Scientist: The binder covers a largely helical surface on the penicillinase repressor from Enterococcus, where hydrophobic side chains lie among charged ones. It is a 70-residue minibinder with two helices.

The target sequence: MKITNKELEILQILWASETALNAKQISEFKEGMIMSTVQTTLRKLLQKELIRVDDIIYSGTVLSRTFAPTLTQEAFIAMQYQNLSIANFVSHLLKNKKSKENDQELKEVYEILKEKTEGK

The starting binder: MTPEEFAAFSRKVLNEIQEVISILRSLKADYPPGSPQWRALERLENRARSLRAELARDFARVYAEMVRRQ

Folding the sequences together gives this model.
Amino acid sequence: MKITNKELEILQILWASETALNAKQISEFKEGMIMSTVQTTLRKLLQKELIRVDDIIYSGTVLSRTFAPTLTQEAFIAMQYQNLSIANFVSHLLKNKKSKENDQELKEVYEILKEKTEGK
Amino acid sequence: MTPEEFAAFSRKVLNEIQEVISILRSLKADYPPGSPQWRALERLENRARSLRAELARDFARVYAEMVRRQ
Repeated sequence: MKITNKELEILQILWASETALNAKQISEFKEGMIMSTVQTTLRKLLQKELIRVDDIIYSGTVLSRTFAPTLTQEAFIAMQYQNLSIANFVSHLLKNKKSKENDQELKEVYEILKEKTEGK
Repeated sequence: MTPEEFAAFSRKVLNEIQEVISILRSLKADYPPGSPQWRALERLENRARSLRAELARDFARVYAEMVRRQ
């Protein structure tokens, strides 16, 4: 399962917490966390079933949902890497490019690696 | 999952990544140094080494936290 850096950051906050947290509490964990980004990221984590709604509490005068992770950190890591293969690892490396590199060159290398490992 | 099970899993993952690194180095030797193919394989090898190092640090941290919890 692929997750963004923001999704991982929020999961790490929830794993470190002894209690479920609402969006406001999550946004207050670090300076520069924007509430709208936190709320969008929580929605995506819910859709991926990596978090759940734990309770509904007051945040000031309004009700808000609290969130807890569905997996321990070690269970999440095991899920991410339990089916590691050379092919899917190379695909992961190619997708993490952030620069204007020659993608055609890297695709050719990927096909060479895939052929060499699948022939065994 | 016990800390021992996580440690064994972590070792398996890191060893599989090391195997990929070894394959990339072997393939790189089939091309002239500085060729486009050589440079692409070197970039992939460097990324794989960097990721392996990052995962090793993260796995060690998670293992330590699991031991603290028992």

Colleague: All the structures and outcomes here are computed, and none has been confirmed by experiment. Every edit is in the binder, and any residue numbered above 70 is the target's.

Scientist: In helix 1, Phe6 rests on the target's Glu74 and Ile77, and Ile17 on Leu84 and Phe89. Rate F6H with I17L as positive, negative, or null for affinity.

Colleague: Strongly negative, by prediction. The binder can't be placed reliably, so its new contacts are unknown. Histidine is more polar than phenylalanine, and leucine branches differently from isoleucine; either might spoil the fit.

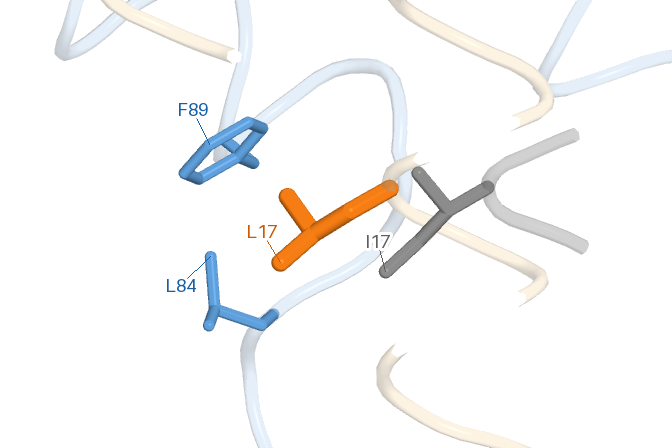
I17L beside target Leu84 and Phe89, with the old side chain gray, the new one orange and target residues blue. Throughout, dashed lines are the polar contacts of just the one model drawn; some don't hold up in repeat predictions, and the text doesn't count them.

Scientist: On the same helix, Phe9 touches target Ile77, Ala78, Tyr81 and Gln82, while Val20 touches Ile86 and Phe89. Consider F9L with V20R. Does it raise, lower, or preserve binding?

Colleague: It lowers predicted binding relative to the start, and the pose is uncertain. Both losing an aromatic ring and putting a charge against hydrophobic residues could cost something.

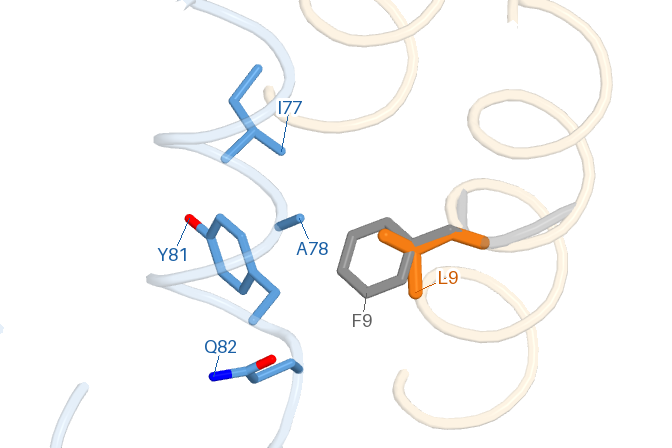
F9L laid onto the earlier design's pose, near target Ile77, Ala78, Tyr81 and Gln82.

Scientist: F9I replaces that same ring, and S26F changes a helix 1 serine with no lasting target contact. Would this variant be a stronger or a weaker candidate?

Colleague: Weaker, the prediction suggests, again without a dependable pose. Isoleucine may not cover what the ring covers, though I can't separate that from the effect of Phe26.

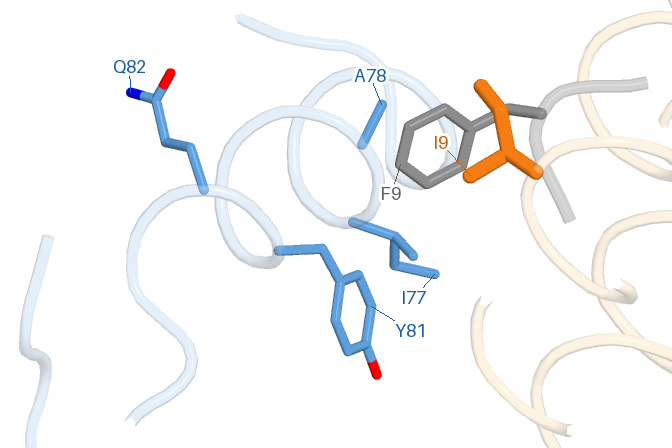
F9I with target Ile77, Ala78, Tyr81 and Gln82.

Scientist: Glu16 in helix 1 grazes target Leu84, and Leu55 in helix 2 leans on Tyr81. Would E16Q with L55A be considered affinity-maturing?

Colleague: Yes, it matures predicted affinity, and this design becomes the running best. Gln16 lies against target Lys120 and hydrogen-bonds to its backbone. Ala55 still touches Tyr81, which gains a hydrogen bond from binder Asp58. Binder Ile23 also reaches Leu113 and Lys116, although some contacts elsewhere disappear. The smaller alanine may let the helices settle differently, but neither edit can take the credit alone.

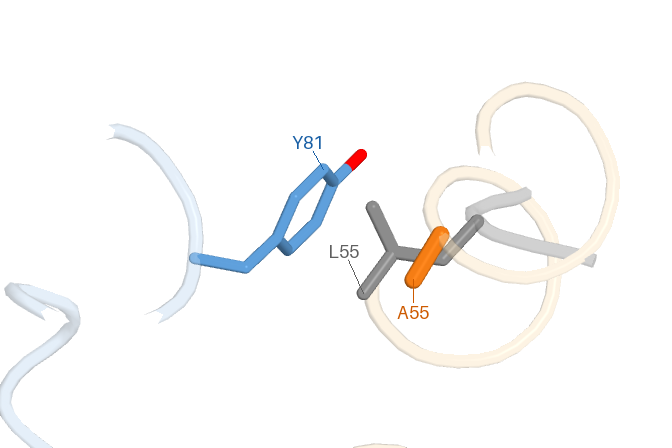
L55A beside target Tyr81.

Scientist: With those edits carried forward, Phe6 contacts target Glu74 and Ile77, and Phe9 contacts Ala78, Tyr81 and Gln82. Does F6S with F9R weaken or strengthen binding?

Colleague: It greatly weakens modelled binding, leaving no trustworthy placement. A small polar serine and a charged arginine probably can't replace the nonpolar surface of two rings.

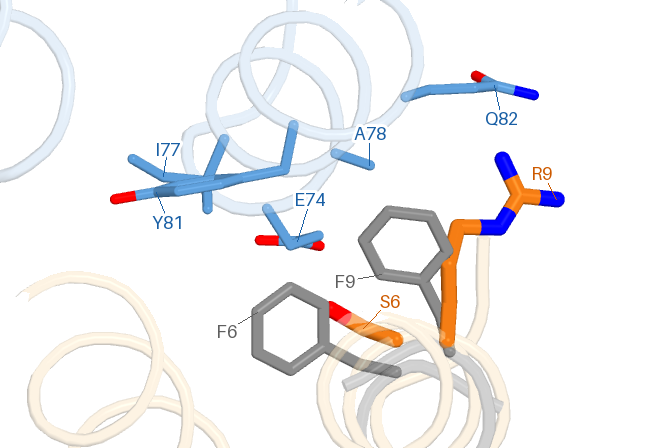
F6S and F9R laid onto the earlier design's pose, near target Glu74, Ile77, Ala78, Tyr81 and Gln82.

Scientist: F6Y alters that ring on Glu74 and Ile77, and R61Q replaces a helix 2 arginine that brushes target Gln12 and Gln73. Is the pair positive, negative, or null for affinity?

Colleague: Negative, as computed, with too uncertain a pose to read contacts. Tyrosine only adds a hydroxyl, so this site may dislike extra polarity or length, but R61Q could contribute.

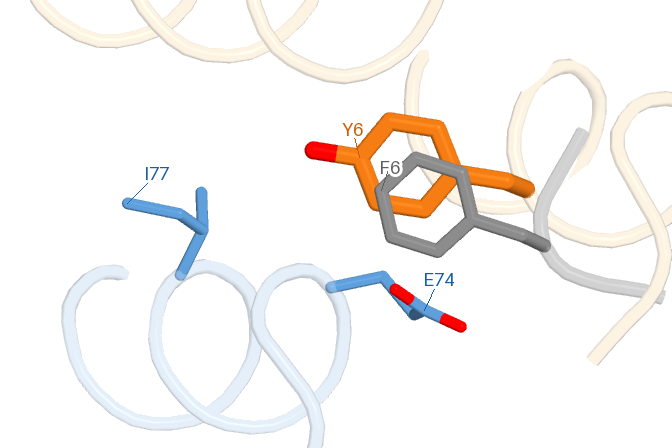
F6Y beside target Glu74 and Ile77.

Scientist: Tyr31 in the binder's loop touches target Glu105, and Leu51 in helix 2 touches Leu84 and Phe89. Consider Y31F with L51Y. Does it raise, lower, or preserve binding?

Colleague: It raises predicted binding, so both edits join the running best. Phe31 has no consistent partner here, while Tyr51 meets target Tyr81, Phe89 and His92. Binder Glu19, Val20 and Leu27 pick up Ile86, Val90 and Leu113 respectively, though Asp58 loses its hydrogen bond. A ring among aromatic neighbours plausibly helps, but so might the loop edit or the wider repacking.

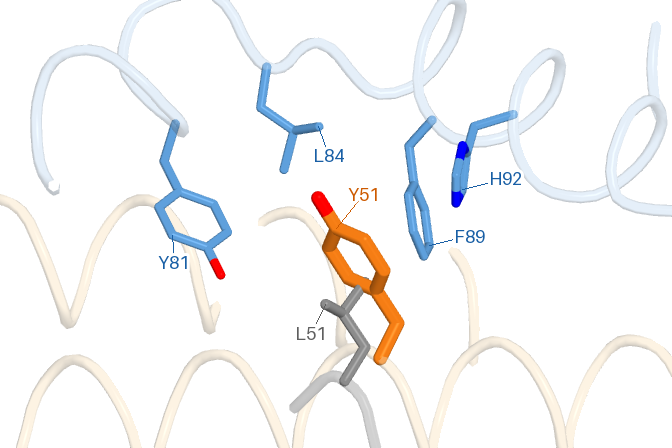
L51Y with target Tyr81, Leu84, Phe89 and His92.

Scientist: Leu24 in helix 1 sits against target Leu113, and Arg61 still skims target Gln12 and Gln73. Would the L24I and R61F variant be a stronger or a weaker candidate?

Colleague: Stronger, by prediction, and it becomes the running best. Ile24 keeps Leu113, and Phe61 only grazes Gln73. Binder Ala40 gains Tyr110, while Leu27 loses Lys116. These small shifts don't really explain the improvement.

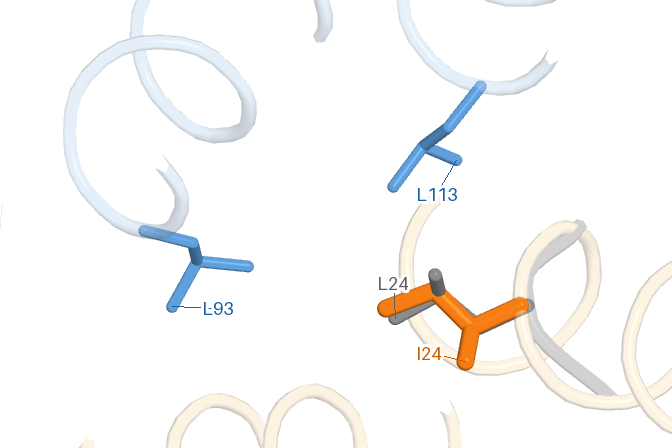
L24I near target Leu93 and Leu113.

Scientist: Phe9 still covers target Ala78, Tyr81 and Gln82, whereas Arg25, also in helix 1, has no regular target partner. Would F9L with R25E be affinity-maturing?

Colleague: No, it sharply erodes computed affinity. Leu9 keeps Ala78 and Gln82 but loses Tyr81, Glu25 stays off the target, and distant contacts shuffle. Every design replacing Phe9 so far fares worse, suggesting that its ring matters, although each carries another edit.

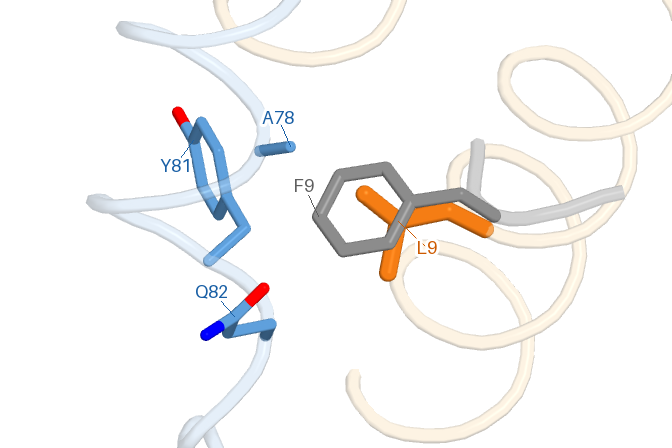
F9L beside target Ala78, Tyr81 and Gln82.

Scientist: Leu27 in helix 1 meets target Ile112 and Leu113, and Phe59 in helix 2 meets Ile77 and Tyr81. Does L27K with F59A weaken or strengthen binding?

Colleague: It is predicted to weaken binding severely. Lys27 retains only Ile112, and Ala59 makes no lasting contact. One edit brings charge to a greasy patch and the other removes a ring, so hydrophobic packing probably suffers at both ends of the interface.

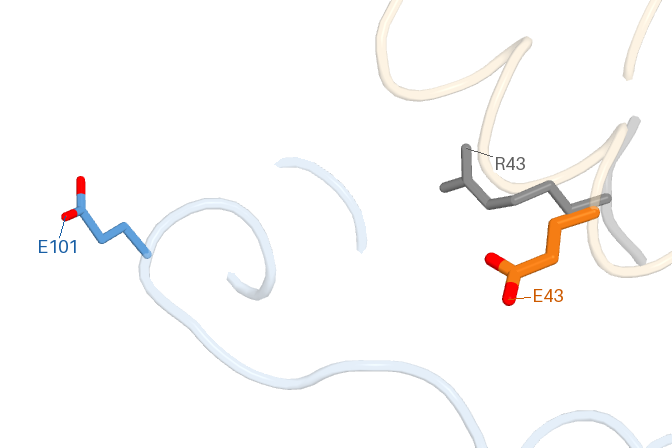
R43E beside target Glu101.

Scientist: Before leaving that position, take R43E together with E54Q, both in helix 2 of the running best. Arg43 forms a salt bridge with target Glu101, and Glu54 has no stable target contact. Is that design positive, negative, or null for affinity?

Colleague: Null, by prediction, so the running best stands. Glu43 loses the bridge, and Gln54 just brushes Tyr81. Salt bridges compete with water, which may make this one cheap to lose compared with the hydrophobic contacts of Leu27 and Phe59.

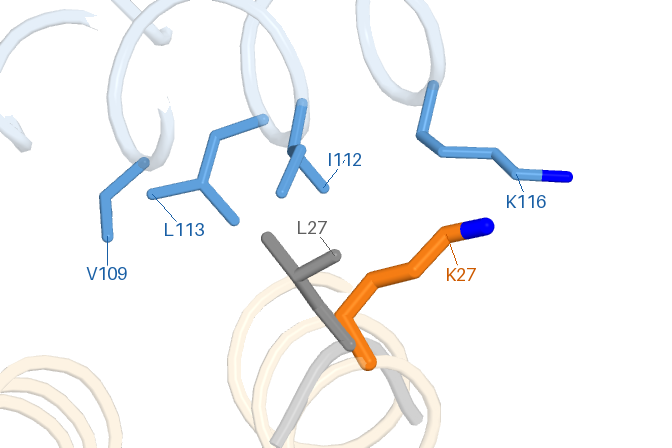
L27K near target Val109, Ile112, Leu113 and Lys116.

Scientist: In helix 2, Arg47 now touches target Asn96, and Tyr51 touches Tyr81 and Phe89. Consider R47E with Y51H. Does it raise, lower, or preserve binding?

Colleague: It roughly preserves modelled binding, and neither edit is kept. Glu47 lies against Leu93, His51 keeps only Phe89, and binder Gln16 gains a hydrogen bond to the backbone of Leu84. Apparently neither the positive charge nor the tyrosine is essential, unless the effects offset each other.

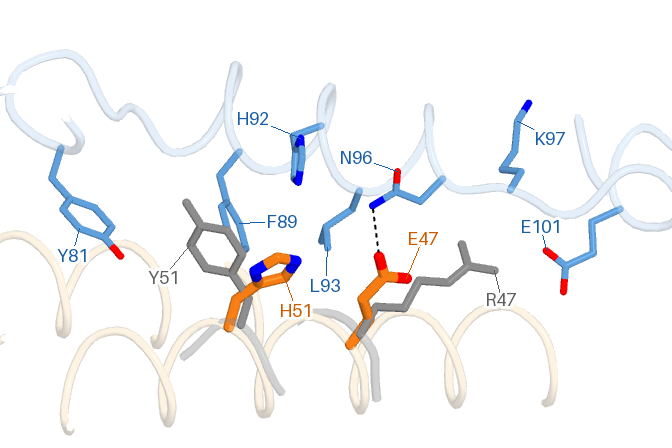
R47E and Y51H with target Tyr81, Phe89, His92, Leu93, Asn96, Lys97 and Glu101.

Scientist: Ile24 contacts target Leu113, and Val62 in helix 2 contacts Gln73, Glu74 and Ile77. Would I24F with V62Y make a stronger or a weaker candidate?

Colleague: Much weaker, the prediction suggests. Phe24 reaches Val90 and Leu93 as well as Leu113, but Tyr62 loses Glu74. Binder Ile23 comes away from Lys116 and Thr117, and Phe31 from Val109, which it touches in the running best. The larger rings may prop the surfaces apart.

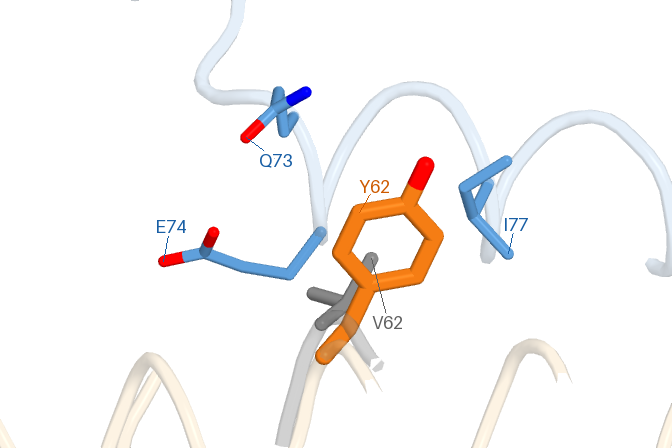
V62Y beside target Gln73, Glu74 and Ile77.

Scientist: Arg47 rests on target Asn96, and Glu65, late in helix 2, hardly reaches Gln73. Would R47Q with E65Y count as affinity-maturing?

Colleague: No, expected affinity stays about flat, and the running best is unchanged. Gln47 skims Leu93 and Asn96, while Tyr65 hydrogen-bonds to the backbone of target Trp15. A bond at the rim may do little more than replace one to water.

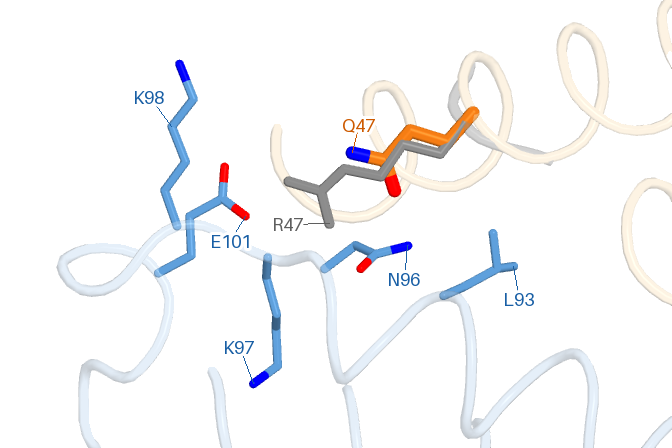
R47Q near target Leu93, Asn96, Lys97, Lys98 and Glu101.

Scientist: Glu19 in helix 1 touches target Ile86 and forms a salt bridge with Lys120; Gln37 in helix 2 touches Val109. Does E19Y with Q37N weaken or strengthen binding?

Colleague: It weakens predicted binding. Tyr19 lies against Ile86 and Lys120 but can't pair charges, and the shorter Asn37 only brushes Glu105, Glu108 and Val109. Binder Phe31 and Ala40 lose Val109 and Tyr110 respectively. Either the missing bridge or the looser packing could be responsible.

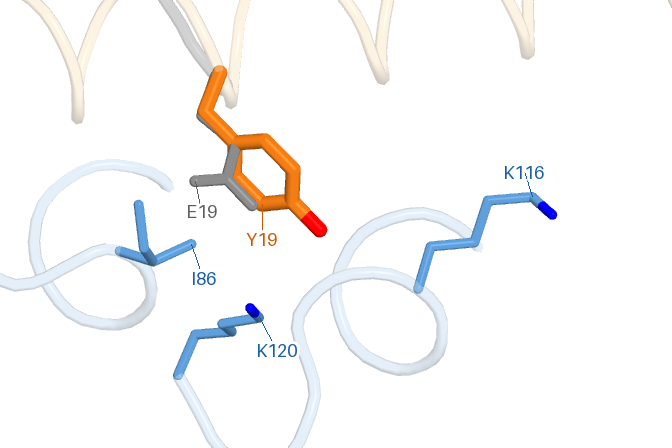
E19Y with target Ile86, Lys116 and Lys120.

Scientist: In helix 2, Ala40 sits on target Leu106 and Tyr110, and Tyr51 on Tyr81 and Phe89. Rate A40E with Y51L as positive, negative, or null.

Colleague: Null for computed affinity, so neither is kept. Glu40 retains both partners and hydrogen-bonds to Tyr110, while Leu51 touches only Phe89. A gain may cancel a loss, or both positions may simply be tolerant.

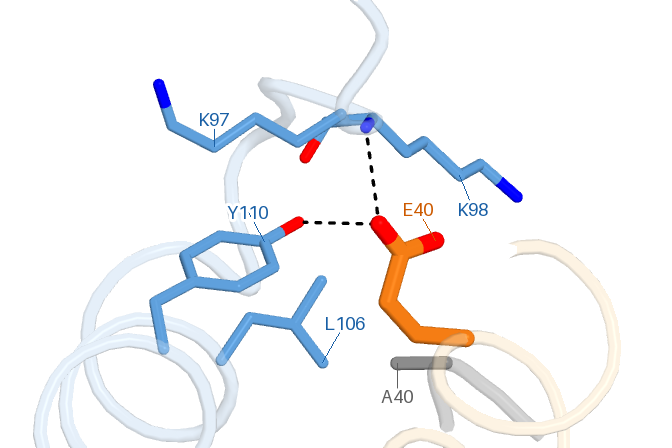
A40E near target Lys97, Lys98, Leu106 and Tyr110.

Scientist: Which design is best overall?

Colleague: The one carrying E16Q, L24I, Y31F, L51Y, L55A and R61F. It is predicted to bind far better than the start, with a confidently modelled interface.

Its sequence: MTPEEFAAFSRKVLNQIQEVISIIRSLKADFPPGSPQWRALERLENRARSYRAEAARDFAFVYAEMVRRQ

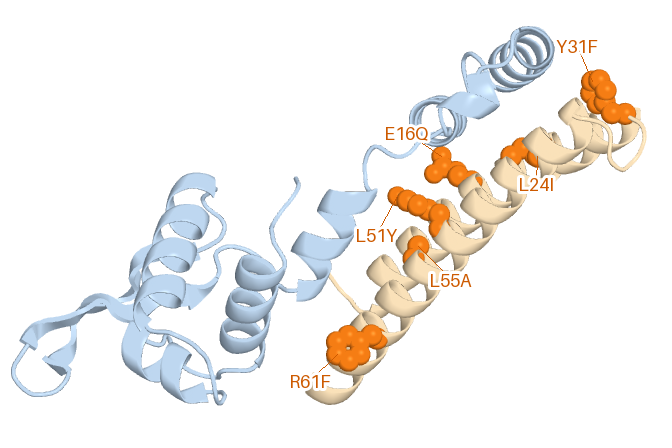
The whole final complex, with the target pale blue, the binder pale orange and side chains that differ from the start as orange spheres.

Scientist: What does this target want from a binder?

Colleague: The predictions favor a long, closely fitted hydrophobic face, though paired edits make each position's role an inference. At one end, they favor phenylalanines at binder positions 6, 9 and 59, around target Ile77 and Tyr81, with compact Ala55 and Val62 alongside. In the middle, binder Ile17, Val20 and Tyr51 surround Phe89. At the other end, aliphatic Ile24 and Leu27 cover Leu113, with Glu19 pairing with Lys120 and Gln37 reaching Val109.

Binder positions 40, 43, 47, 51, 54 and 65 look more permissive, and extra hydrogen bonds there bring no evident predicted gain. The predictions argue against shrinking the three phenylalanines or making them polar, putting charge at 20 or 27, and crowding large rings into 24 and 62 together.